# Single changes to a minibinder against a DUF4258 protein

The target was a DUF4258 domain-containing protein from Micromonosporaceae.

Target sequence: MPLVRIHLDTDRTTARRVLQLHREGRIHHESREAARDQALRQGRTPAGDPVFVGITNGRRDVQLLYDVEVYTDATR

Starting binder sequence: SEELTEDEEDHIELLREHLMMVHPEAARMSPEEVVVRYAQLLPGREPRSDYSDEELERAFEEEFGENEEPNRPLRRLFRRYLRRRRQ

In silico complex, binder last:
């Protein structure tokens, strides 16, 4: 099942909280759901929960990176 | 001079914090090393010291090349790392 990497625009405060929760083995639910929603807006159907994988620069501040398993278009 | 701004330093420290979860030695890395190692981390690769310059460039471009303008500070650090490595 293919993976899609979602780049979610956010600010450094939110990114630091996501990282803090990740260190504690916990989920930042608001960002995970936003990543799911963004995959849907890109026309992909998530097959599981998005997984936090890292942080990179964004156009305004930073981006959270989530990997999301998605269904293939072959189901047509 | 090629000094980092406070904003750039804060961003590097965020990457360092994440990198330290799997690489505690990141606490002692230069900013240049943090950028290089973090680019290896993002695709799920093992951070290794034996990558070639070409492999390091590929990893950096795959992870940071898409947003050229916001990643300009990271690219500057990456180029500095390669420059030092060749000496």
């Amino acid at each position: 099942m293919p993976l899609v990497r979602i780049h979610l625009d956010t600010d450094r405060t939110t990114a630091r909280r996501v990282l803090q929760l990740h260190r504690e083995g916990r989920i930042h639910h608001e960002s995970r759901e936003a990543a799911r929603d963004q995959a849907l807006r890109q026309g992909r159907t998530p097959a599981g929960d998005p997984v936090f994988v890292g942080i990179t620069n964004g156009r305004r501040d930073v981006q959270l990176l989530y990997d999301v398993e998605v269904y293939t278009d072959a189901t047509r | 001079s090629e000094e980092l701004t406070e904003d750039e330093e804060d961003h590097i420290e965020l990457l360092r914090e994440h990198l330290m979860m799997v690489h505690p030695e990141a606490a002692r890395m230069s900013p240049e090393e943090v950028v290089v190692r973090y680019a290896q981390l993002l695709p799920g690769r093992e951070p290794r010291s034996d990558y070639s310059d070409e492999e390091l460039e590929r990893a950096f471009e795959e992870e940071f090349g898409e947003n050229e303008e916001p990643n300009r500070p990271l690219r500057r650090l990456f180029r500095r790392y390669l420059r030092r490595r060749r000496q």

Every structure and binding outcome described here came from computational prediction, not from measurement.

## Trial 1: L14D

With L14D, the binder ranked below the starting design in predicted binding. Leu14, in the binder's first helix, had rested against target Arg12 and Arg16, whereas the aspartate variant could not be placed reliably on the target. An acid beside two arginines looks attractive on paper, but arginine also has a hydrocarbon stem, and leucine may have been supplying nonpolar packing against those stems.

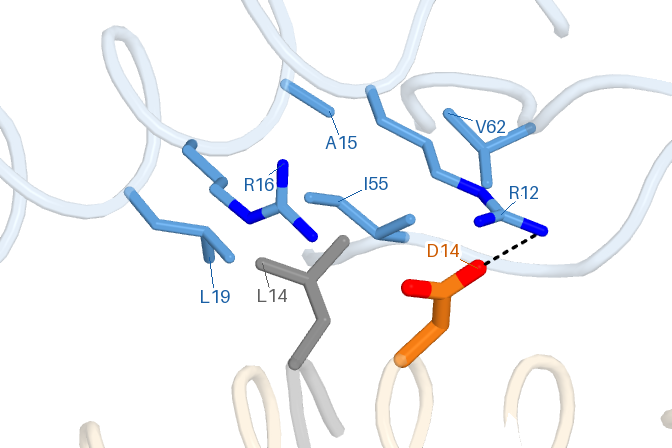
L14D near target Arg12, Arg16, Leu19 and Ile55, with the old side chain in gray, the new one in orange and target residues in blue. The close-ups each come from a single predicted structure, whose polar contacts are dashed; some don't hold up in repeat predictions, and the text doesn't count them.

## Trial 2: L14Q

Under L14Q, predicted binding to the target was worse. Leucine's packing against target Arg12 and Arg16 again gave way to an uncertain binding arrangement. Glutamine is neutral and closer to leucine in size, which suggested that the trouble was the loss of a hydrophobic side chain rather than aspartate's charge alone.

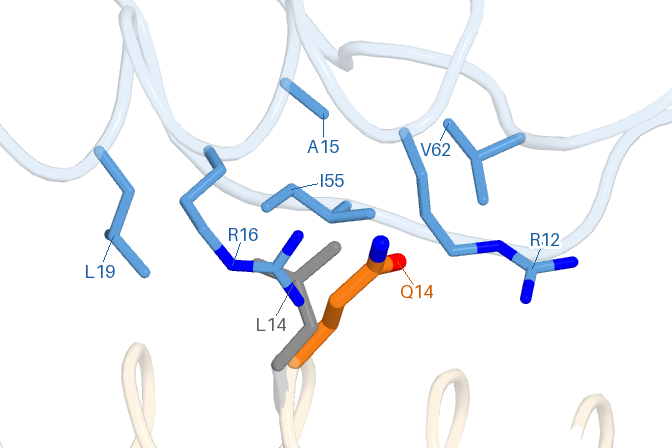
L14Q overlaid on the earlier design's pose, with target Arg12, Arg16, Leu19 and Ile55.

## Trial 3: E17K

Following E17K, the modelled complex showed impaired binding. Glu17, also in the binder's first helix, had only grazed target Arg16, Leu19 and Arg23. The lysine variant gave no trustworthy geometry to inspect, but repulsion from the two arginines was a plausible cause.

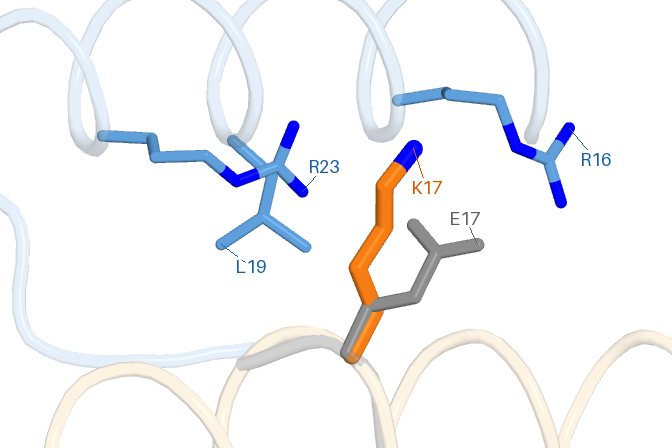
E17K overlaid on the earlier design's pose, with target Arg16, Leu19 and Arg23.

## Trial 4: E63Q

With E63Q, the design was predicted to outrank the running best as a binder. Glu63, in the binder's fourth helix, had formed a salt bridge with target Arg5, while glutamine instead made a hydrogen bond to the backbone of target Ile55. An amide can donate hydrogen bonds as well as accept them, and it costs less to remove from water than a carboxylate, which may have helped in this setting. The change was carried forward.

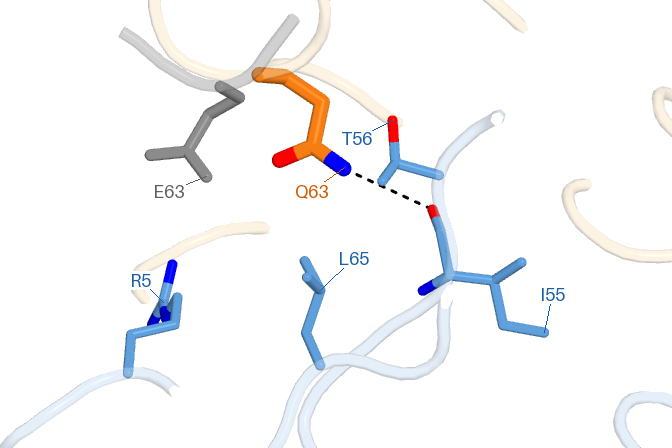
E63Q with target Arg5, Ile55, Thr56 and Leu65.

## Trial 5: E17Q

Under E17Q, computed binding was worse. In the new running best, binder Glu17 formed a salt bridge with target Arg16, but glutamine merely brushed target Leu19. Binder Asp10 lost its own salt bridge to that arginine too. Since glutamine keeps roughly the shape of glutamate, the negative charge appeared to be what mattered.

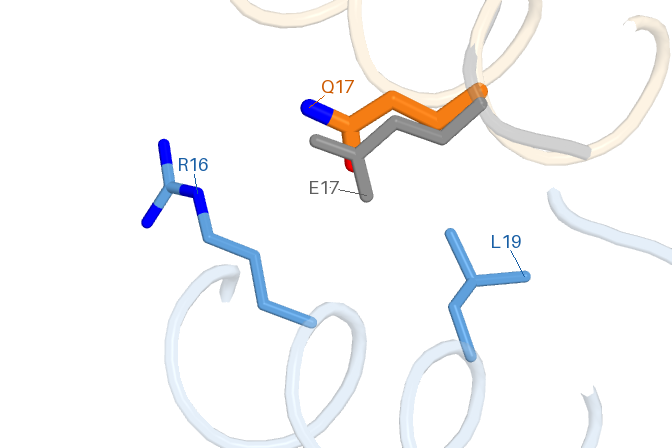
E17Q with target Arg16 and Leu19.

## Trial 6: H18M

Following H18M, the complex was predicted to bind less well. His18, in the binder's first helix, had lain against target Leu19 and Phe52, and with methionine no dependable binding mode emerged. Those neighbours are hydrophobic, yet a greasier side chain did not help. The flat, rigid ring may have fitted them better than a flexible chain could.

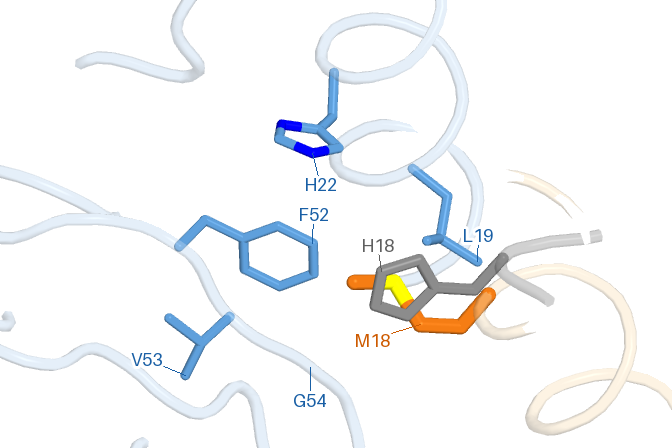
H18M with target Leu19, His22 and Phe52.

## Trial 7: L14K

With L14K, the binder fell far below the running best in predicted binding. Binder Leu14 had packed against target Arg12 and Arg16, and the lysine variant's position on the target was uncertain. Lysine probably combined two penalties, removing a compact hydrophobic group and bringing a positive charge up to two arginines.

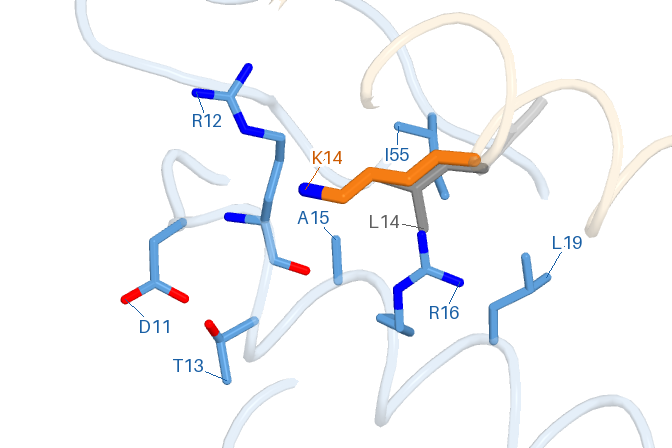
L14K overlaid on the earlier design's pose, with target Arg12, Ala15, Arg16, Leu19 and Ile55.

## Trial 8: L15K

Under L15K, predicted binding was far better. Leu15, in the binder's first helix, had packed against target Ile55, whereas lysine formed a hydrogen bond with target Asn57. Nearby, binder His11 gained contacts with target Arg12 and Asp61, and binder Leu14 reached target Leu19. Packing was lost between binder Met21 and target His22, and between binder Asn71 and target Asn57.

A long hydrogen bond donor may have let the helix settle more favorably. The same substitution had gone the opposite way just one residue earlier, a reminder that neighbours in a helix point about 100 degrees apart. The running best became E63Q+L15K.

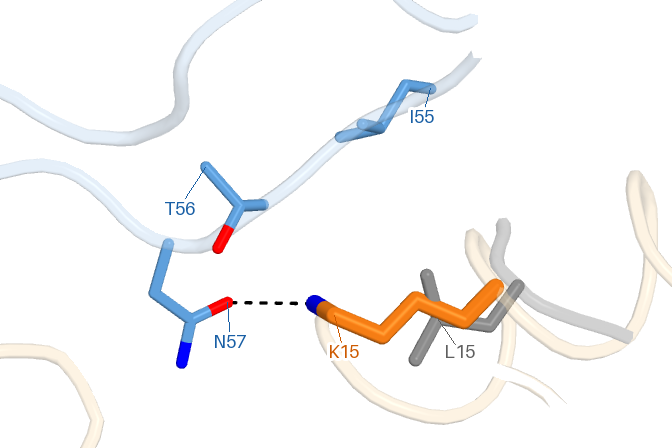
L15K with target Ile55, Thr56 and Asn57.

## Trial 9: R45M

Following R45M, the modelled complex showed improved binding. Position 45 lay in a binder loop, and neither arginine nor methionine touched the target consistently, so the contacts did not explain the gain. Shedding positive charge against an arginine-rich surface might have helped at a distance, but that is a guess. The running best became E63Q+L15K+R45M.

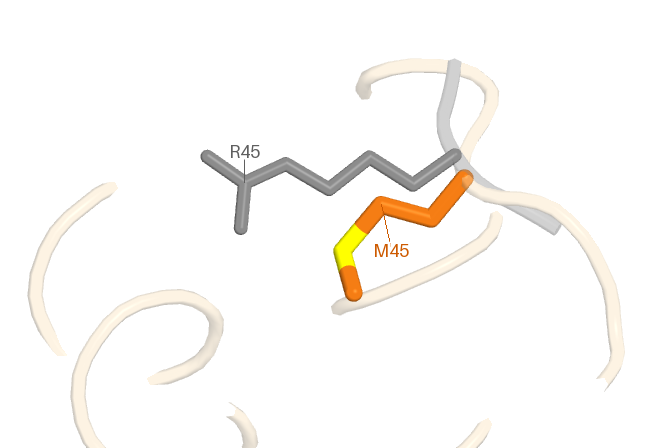
R45M, with no target residue near enough to be drawn.

## Trial 10: F64D

With F64D, the design was predicted to be a far poorer binder than the running best. Phe64, in the binder's fourth helix, had leaned on target Thr56, while aspartate found no lasting partner. Contacts along the first helix changed too: binder Asp10 lost its salt bridge to target Arg16, binder His11 traded packing against target Asp61 for Val62, and binder Leu14 traded target Leu19 for Arg12. A small, charged side chain presumably could not replace the ring's broad nonpolar surface.

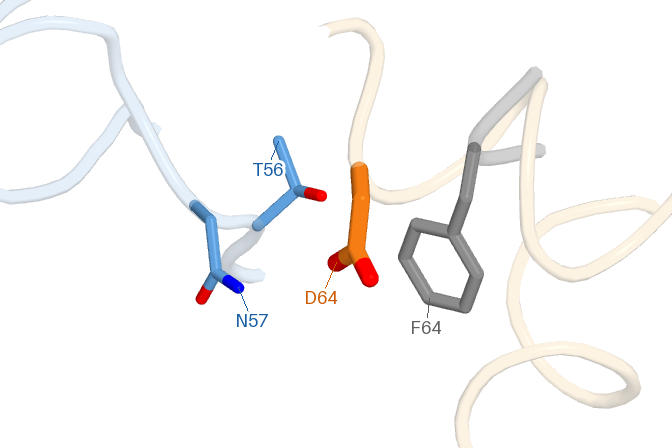
F64D with target Thr56 and Asn57.

## Trial 11: K15I

Under K15I, computed binding was far worse. The hydrogen bond from binder Lys15 to target Asn57 disappeared, and isoleucine made only glancing contact with target Ile55. Binder His11 also lost the packing against target Arg12 and Asp61 that had arrived with lysine. This supported the idea that Lys15 helped both through its own bond and by positioning its neighbours.

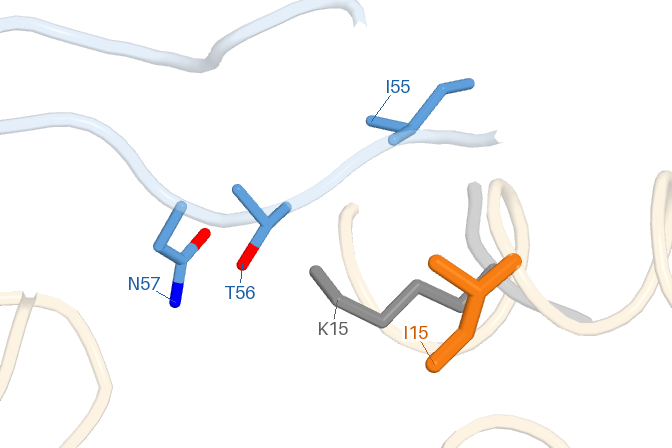
K15I with target Ile55, Thr56 and Asn57.

## Trial 12: Q63E

Following Q63E, predicted binding was essentially unchanged. By this stage binder Gln63 was hydrogen bonding to target Arg5, and glutamate restored the original salt bridge there, while binder Leu14 lost contact with target Leu19. Glutamine's earlier advantage thus seemed to depend on the rest of the sequence. The running best kept Gln63.

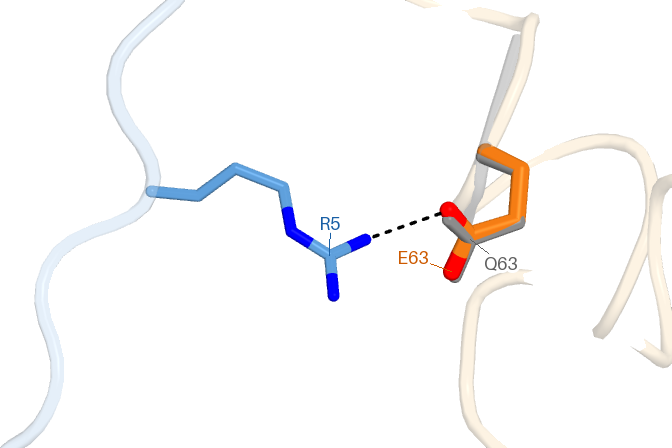
Q63E with target Arg5.

## Trial 13: F64R

With F64R, the binder ranked far below the running best in the predictions. Binder Phe64's packing against target Thr56 was lost, and arginine made no consistent contact in its place. Both charges had now fared badly here, pointing to loss of the hydrophobic ring as the likely common cause.

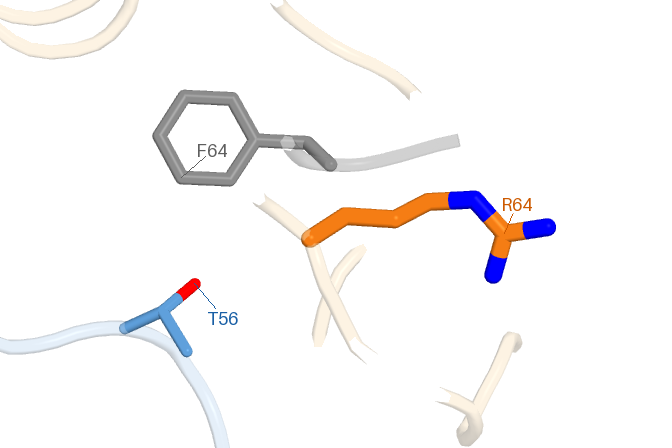
F64R with target Thr56.

## Trial 14: P70A

Under P70A, modelled binding was about the same. Pro70, in a binder loop, had nestled against target Asn57, Gly58 and Arg59, with a hydrogen bond from its backbone to Asn57. Alanine kept everything except the Arg59 contact, so backbone placement probably mattered more than the proline ring. The change was not kept.

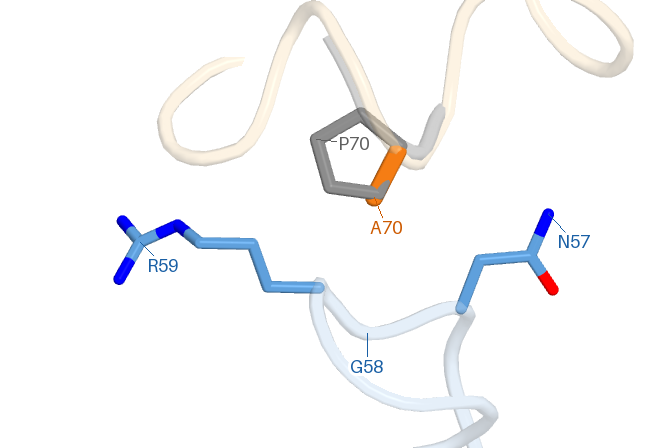
P70A with target Asn57, Gly58 and Arg59.

## Trial 15: E17D

Following E17D, the complex showed much the same predicted binding. Although shorter, aspartate preserved the salt bridge that binder Glu17 made with target Arg16. Together with the lysine and glutamine results, this suggested that charge counted for more than length here. Glu17 stayed.

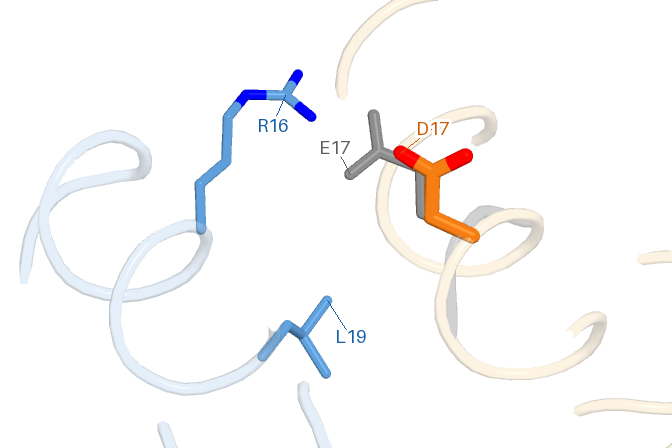
E17D with target Arg16 and Leu19.

## Trial 16: D10E

With D10E, the binder ranked alongside the running best in predicted binding. Asp10, in the binder's first helix, had formed salt bridges with target Arg12 and Arg16, and glutamate held only Arg12. Binder His11 lost its hydrogen bond to target Asn57 and its packing against target Arg12 and Asp61. Binder Asp7 came close to the like charge of target Asp61, while binder Leu14 gained packing against target Arg12. The contacts did not readily explain why these losses cost so little. Asp10 was retained.

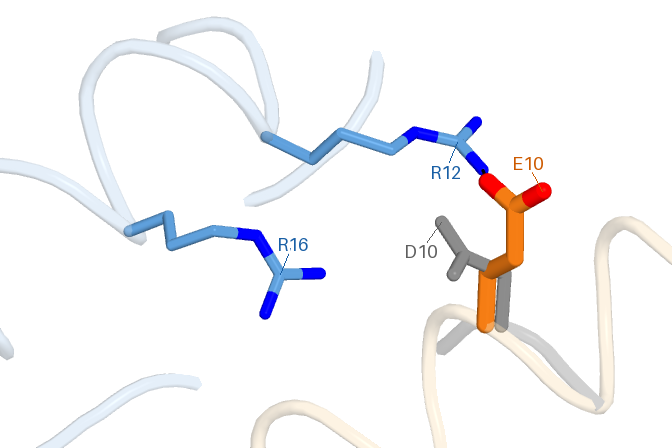
D10E with target Arg12 and Arg16.

## The overall best design

The best design carried E63Q+L15K+R45M. It was predicted to bind far better than the starting design, and its interface was modelled with confidence.

Final binder sequence: SEELTEDEEDHIELKREHLMMVHPEAARMSPEEVVVRYAQLLPGMEPRSDYSDEELERAFEEQFGENEEPNRPLRRLFRRYLRRRRQ

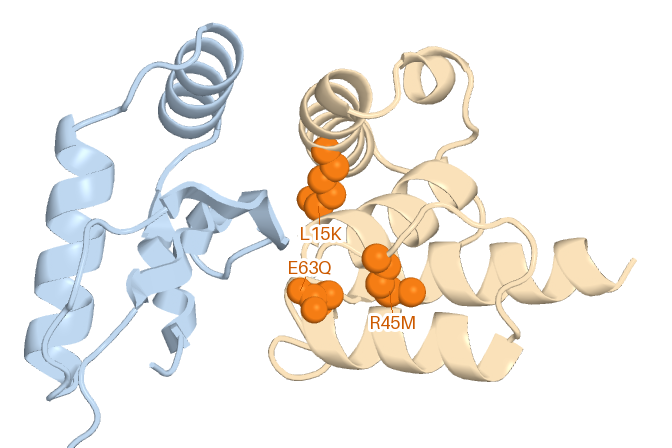
The whole final complex, with the target in pale blue, the binder in pale orange and the side chains that differ from the start as orange spheres.

## What this target wants from a binder

Against the target's helical face, the predictions favored acids flanking a hydrophobic centre. Binder Asp7, Asp10 and Glu17 paired with target Arg12 or Arg16, and either acid served at positions 10 and 17. Binder Leu14, His18 and Met21 gathered around target Leu19, with leucine preferred at 14 and histidine at 18 over the alternatives tried.

Around target Ile55, Thr56 and Asn57, the predictions favored a long hydrogen bond donor, lysine, at binder position 15 and a hydrophobic ring, phenylalanine, at 64. In the final setting, binder position 63 accepted glutamine or glutamate opposite target Arg5, and position 70 accepted proline or alanine. Methionine was favored over arginine at 45 without any lasting contact. Binder His11, Tyr38, Leu42, Asn67 and Asn71 added hydrogen bonds but, like Asp7 and Met21, were never varied.

The changes to avoid in the binder, as far as these predictions went, were polar or charged residues at 14, isoleucine or a return to leucine at 15, loss of the negative charge at 17, methionine at 18, and a charge of either sign at 64.